Student: An isoleucine ends the target chain, and several hydrophobic side chains of a 68-residue minibinder gather around it. The target is large ribosomal subunit protein uL14 from Candidatus Nasuia deltocephalinicola.

Target sequence: MIQCGTLLNVGDNSGAKLVSCIKILGCSKKRYGFIGDTIKISVKKSLYSNKIRKGEIFNAVIIRTLYRFKREDGTIINFNDNSVVLFNNKKDLLFTRIFGPVLKELKWNFIIGQKLHNFSYFII

Starting binder: SPPPDQFRVRLLRVGDGYEMRIYNPKGKLILILDVTSYRIEDDRLYITPQQGNELIFRKEGNRLPLIN

How do they fit together?

Tutor: All structures and outcomes here are computed rather than measured, with each effect reflecting how a prediction rates the interface. That isoleucine, the target's I124, meets binder residues L31, L55, F57 and L66. The binder's third strand makes backbone hydrogen bonds with the target's N78 and N80, and its sixth with Y121 and I123.

Student: The binder's L31, in the third strand, rests against the target's I77, F79, P101 and I124. What is the expected effect of L31S?

Tutor: It is expected to diminish binding greatly. No reliable bound arrangement emerges, probably because small, polar serine leaves that hydrophobic patch uncovered.

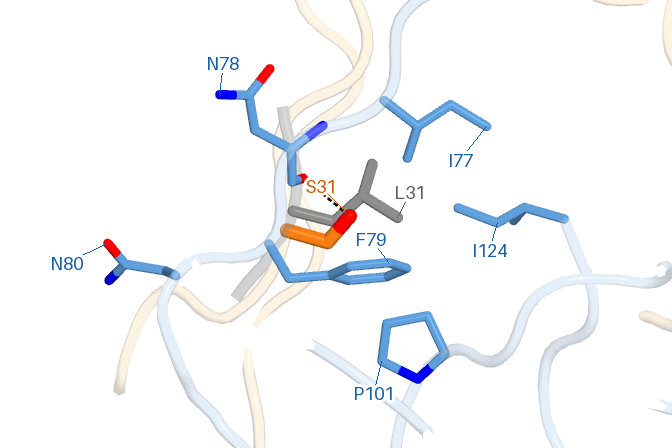
L31S, with the old side chain gray, the new one orange, and target residues including I77, F79, P101 and I124 blue. Here and below, any dashes link polar atoms that lie close in one sampled model; the discussion ignores those that don't recur across predictions.

Student: If we put L31Y against that same patch, should the binder improve?

Tutor: No, expect a steep decline, again with no dependable placement. Tyrosine may be too bulky and polar, so both size and chemistry seem to matter here.

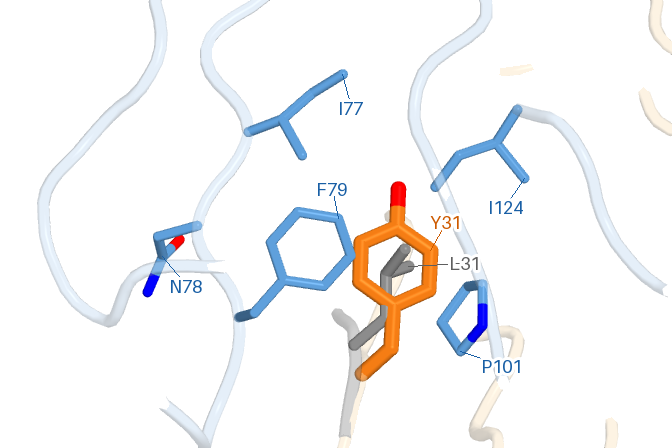
L31Y beside the target's I77, F79, P101 and I124.

Student: The binder's L55, in the fifth strand, touches the target's I124. Any benefit from L55F?

Tutor: None, it is a large predicted liability. The binder's position becomes uncertain, perhaps because a rigid ring cannot fit where leucine does.

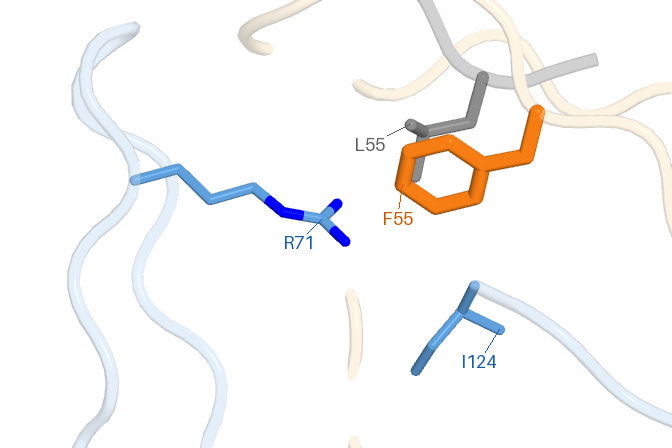
L55F with the target's R71 and I124.

Student: In the binder's sixth strand, R63 hydrogen-bonds to the target backbone at H117 and S120 and leans on Y121. Is R63Y a stronger binder?

Tutor: No, it is predicted to be far weaker, with no trustworthy complex. Tyrosine presumably cannot reproduce arginine's long reach to backbone oxygens.

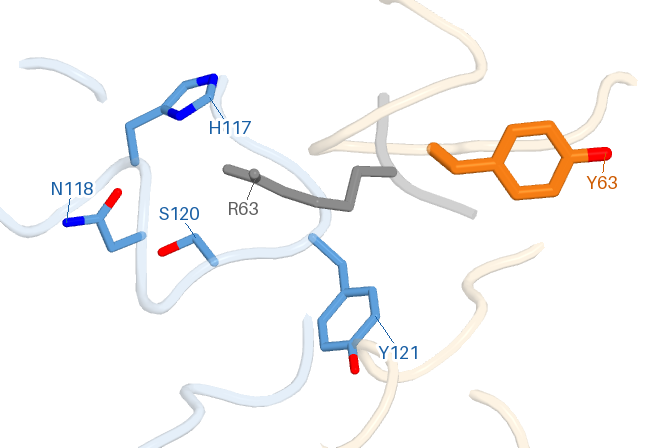
R63Y laid onto the earlier pose, with the target's H117, N118, S120 and Y121.

Student: The binder's loop residue N53 lies against the target's D73 and hydrogen-bonds to it through its own backbone. Would N53K hurt?

Tutor: Yes, it is predicted to hurt badly. Lysine beside aspartate sounds attractive, yet no convincing pose forms. The loop may need a compact residue.

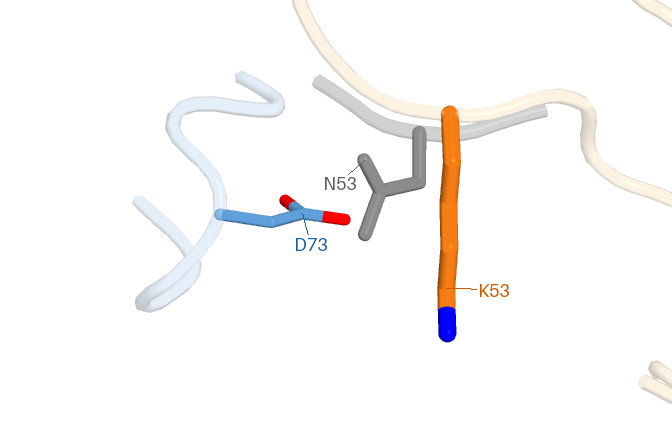
N53K laid onto the earlier pose, beside the target's D73.

Student: Does N53R, at that same contact, leave binding intact?

Tutor: No, it severely impairs predicted binding, and the placement is again unreliable. A nearby opposite charge apparently does not make a long side chain suitable.

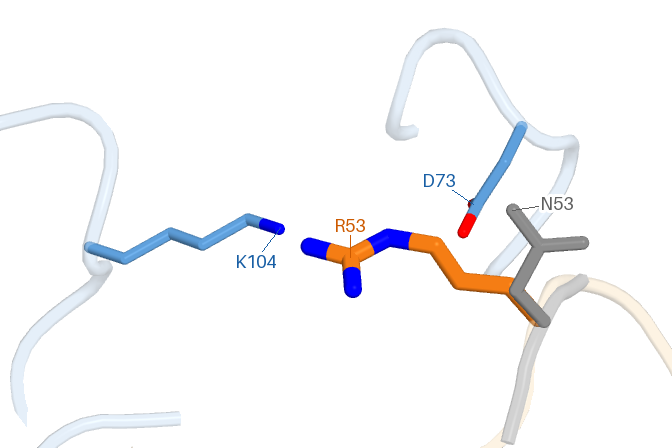
N53R laid onto the earlier pose, with the target's D73 and K104.

Student: The binder's sixth-strand L66 touches the target's K104 and I124 and pairs backbones with I123. What should L66I do?

Tutor: It is expected to weaken binding sharply, leaving no well-defined complex. Isoleucine branches next to the backbone, which might upset the packing around the paired strands. The starting binder remains the best design so far.

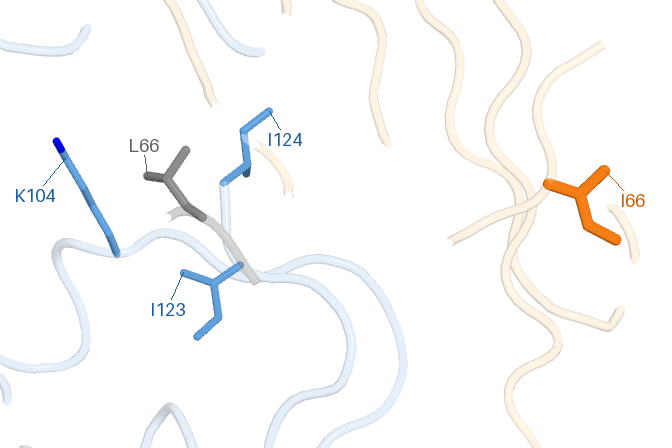
L66I laid onto the earlier pose, with the target's K104, I123 and I124.

Student: F7, in a binder loop, contacts the target's Y121 and F122. Should we expect improvement from F7W?

Tutor: Yes, improvement is expected, and the mutation is carried forward. Tryptophan lies across the target's F99, G100 and P101, and its broader ring plausibly covers that loop better. The binder's I30 also gains the target's D81, while binder D5 loses its packing against target F99 and Y121, and binder N62 leaves Y121.

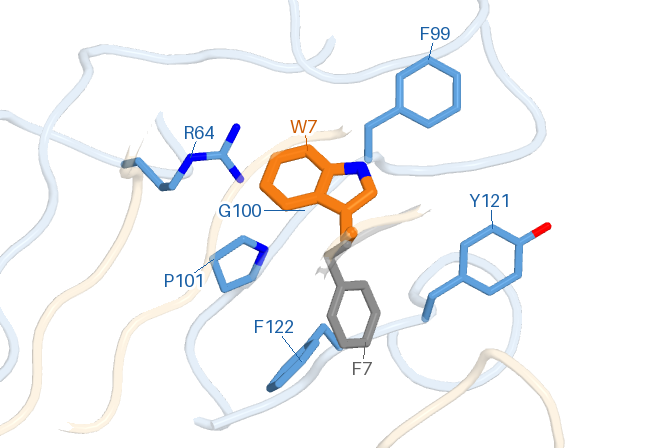
F7W with target residues including F99, G100, P101, Y121 and F122.

Student: In this F7W design, the binder's third-strand I30 touches the target's R64, D81 and P101 and pairs backbones with N80. Any benefit from I30V?

Tutor: None, it is a predicted liability. Valine keeps the other contacts but loses the target's D81, probably because it is a carbon shorter.

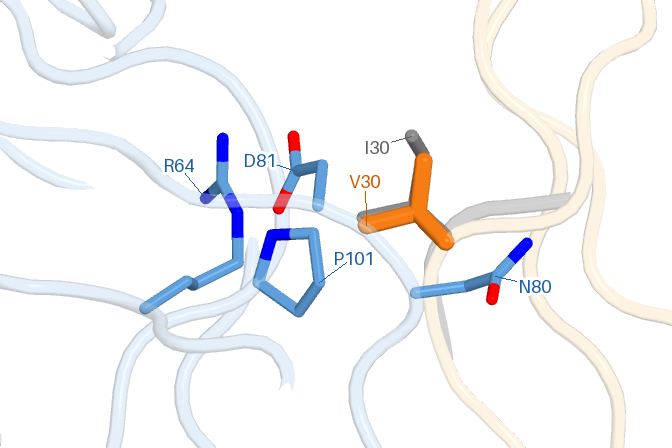
I30V with the target's R64, N80, D81 and P101.

Student: Farther along that strand, L33 only grazes the target's T75, I76, I77 and I124. Is L33I stronger?

Tutor: No, it is modelled as much weaker. Isoleucine settles against the target's I124, but the binder's L55 loses that contact. Hydrogen bonds from binder R63 to target H117 and binder L64 to target Y121 also disappear. The altered branching may disturb the wider fit.

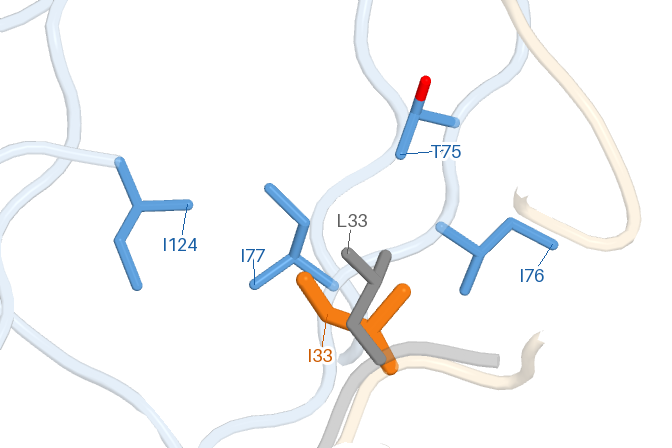
L33I with the target's T75, I76, I77 and I124.

Student: The binder's second-strand I22 sits against the target's P101 and F122. Would I22Y hurt?

Tutor: No real effect is predicted, and it is not kept. Tyrosine adds the target's G100 while the binder's W7 loses P101, so the changes may cancel.

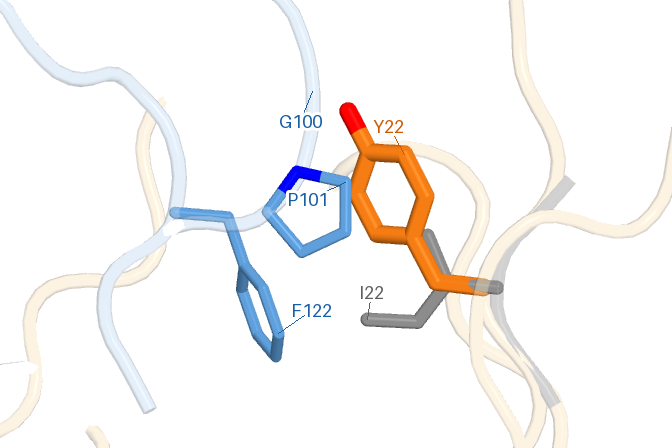
I22Y with the target's G100, P101 and F122.

Student: Does I22L, facing the same P101 and F122, leave binding intact?

Tutor: No, it is expected to impair it. Leucine keeps those partners, but the binder's W7 loses the target's F99. The shape at this position seems to influence how the tryptophan sits.

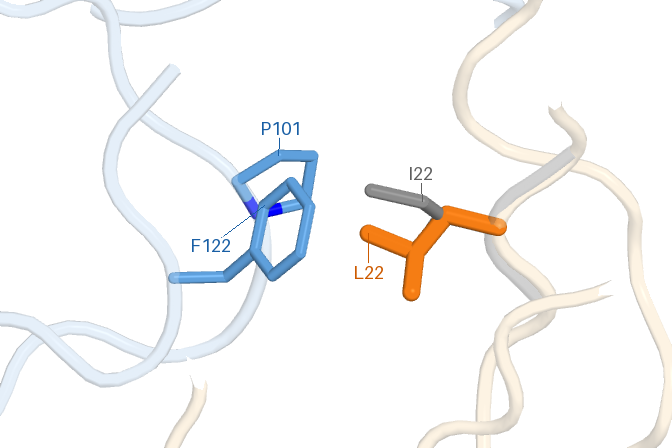
I22L with the target's P101 and F122.

Student: The binder's P65, in the sixth strand, touches the target's H117. What is the expected effect of P65R?

Tutor: It is expected to enhance binding, and it joins F7W in the best design so far. R65 contacts the target's I123 and takes over the binder R63's hydrogen bonds to the backbone of H117 and S120. Binder L64 gains backbone pairing with target I123, although binder L55 leaves I124. Removing proline may help the strands pair, while arginine supplies reach.

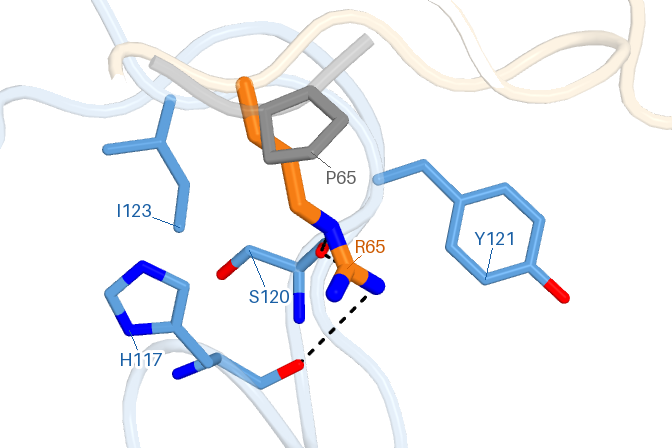
P65R with the target's H117, S120, Y121 and I123.

Student: L12, in the binder's first strand, has no lasting target contact. If we introduced L12E, should binding improve?

Tutor: No, expect no meaningful change, so leucine stays. Glutamate also makes no steady contact, which probably explains the tolerance, though the binder's P49 slips off the target's T75.

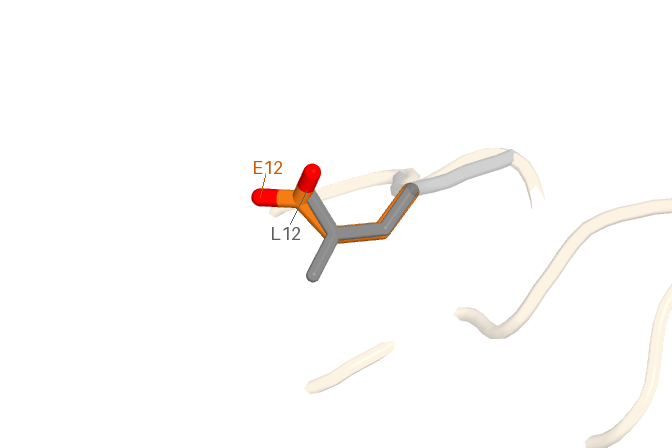
L12E, with no target residue close enough to be drawn.

Student: The binder's I30 still meets the target's R64, N80, D81 and P101. Any benefit from I30V now that R65 is present?

Tutor: None, and the predicted penalty is large in this trial. Valine retains only the target's P101, losing even the backbone bond to N80. New contacts from binder I22 to target F122 and binder R63 to target N118 do not compensate. Isoleucine may help hold this strand in place.

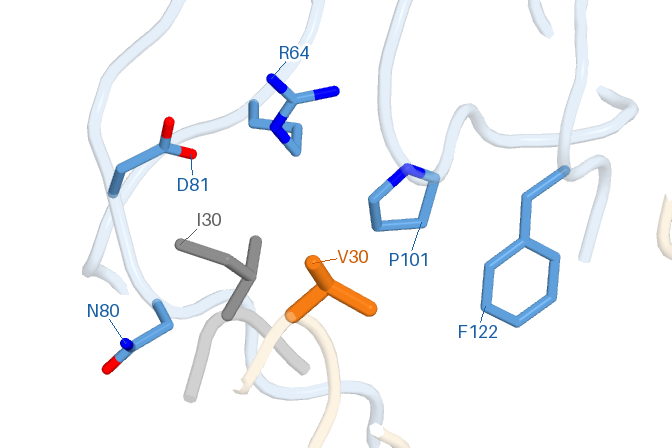
I30V with the target's R64, N80, D81, P101 and F122.

Student: The binder's N53 still rests on the target's D73. Is N53Q stronger?

Tutor: No, it is predicted to be weaker. The same contacts remain, so they do not explain the decline. Still, glutamine is longer than asparagine, as are lysine and arginine, which fits a preference for a compact residue.

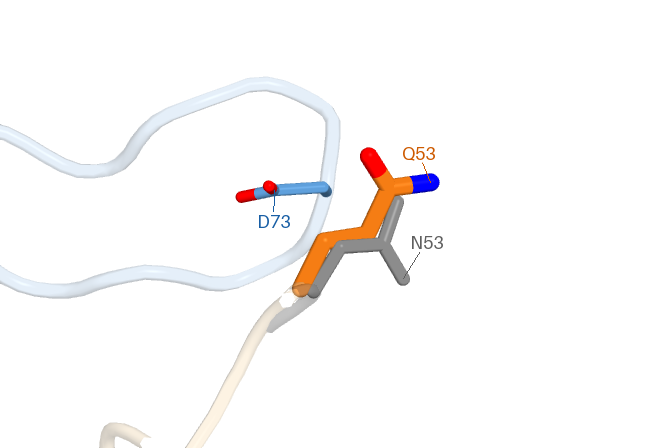
N53Q beside the target's D73.

Student: The binder's R65 bonds to the target backbone at H117 and S120 and touches I123. Would R65F hurt?

Tutor: No, little effect is expected, and arginine stays. The ring lies against the target's H117, S120, Y121 and I123, so packing apparently substitutes for hydrogen bonding.

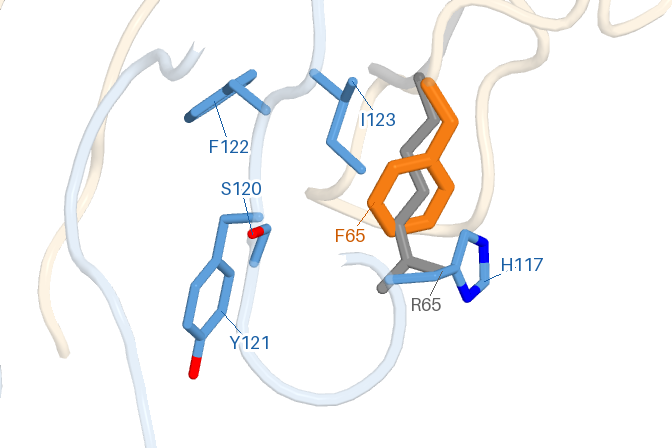
R65F with target residues including H117, S120, Y121 and I123.

Student: Does replacing that same arginine through R65S leave binding intact?

Tutor: No, predicted binding falls. Serine merely brushes the target's Y121 and I123, although the binder's R63 recovers its bonds to H117 and S120. This suggests that position 65 benefits from a side chain large enough to reach the target.

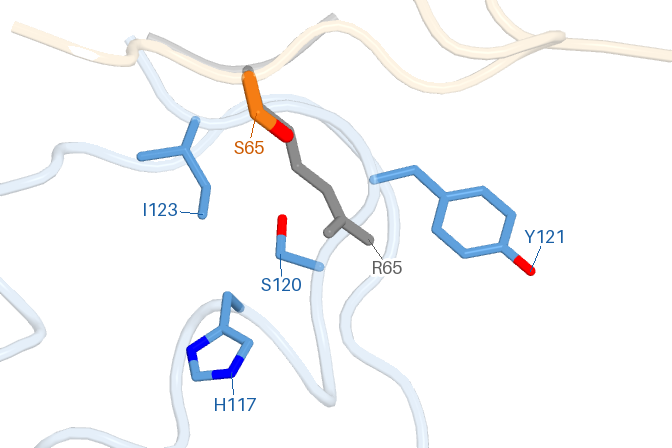
R65S with the target's H117, S120, Y121 and I123.

Student: The binder's fifth-strand F57 rests on the target's I124. What should we expect from F57S?

Tutor: A large loss of predicted binding. The binder shifts, bringing its S57, M20 and I22 onto the target's F122 while its W7 and V9 lose that residue. Binder L55 regains target I124, and binder I30 loses target R64. The ring probably supports the hydrophobic cluster that sets the binder's orientation.

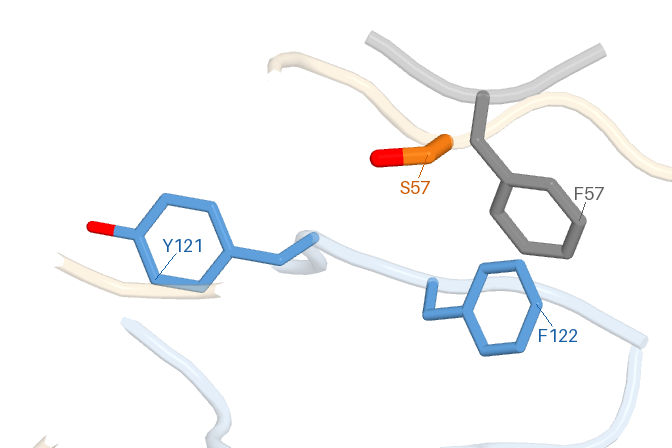
F57S with the old binder laid onto the new pose, beside the target's Y121 and F122.

Student: Which design is best overall?

Tutor: The one carrying F7W and P65R. It is predicted to bind far better than the start, with a confidently modelled interface.

Final binder: SPPPDQWRVRLLRVGDGYEMRIYNPKGKLILILDVTSYRIEDDRLYITPQQGNELIFRKEGNRLRLIN

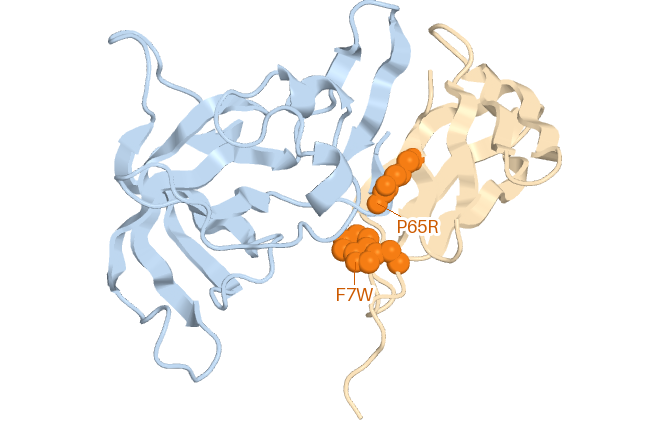
The final complex, with the target pale blue, the binder pale orange and the side chains changed by F7W and P65R as orange spheres.

Student: What does this target want from a binder?

Tutor: The predictions favor backbone pairing with the target at N78 and N80 and at Y121 and I123, around a closely fitted hydrophobic cluster. In the binder, that means leucine at 31, 33, 55 and 66, phenylalanine at 57 and isoleucine at 30. They also favor tryptophan at 7 over the target's F99 to P101 loop, asparagine at 53, arginine at 63 (tested only before P65R), and a large residue such as arginine or phenylalanine at 65. Binder position 22 accepts isoleucine or tyrosine, and 12 tolerates glutamate.

They disfavor serine at binder positions 31, 57 and 65, the aromatic replacements tried at 31, 55 and 63, and longer side chains at 53. Even swaps among leucine, isoleucine and valine cost predicted binding at 22, 30, 33 and 66, so a side chain there appears to need a matching shape as well as hydrophobicity.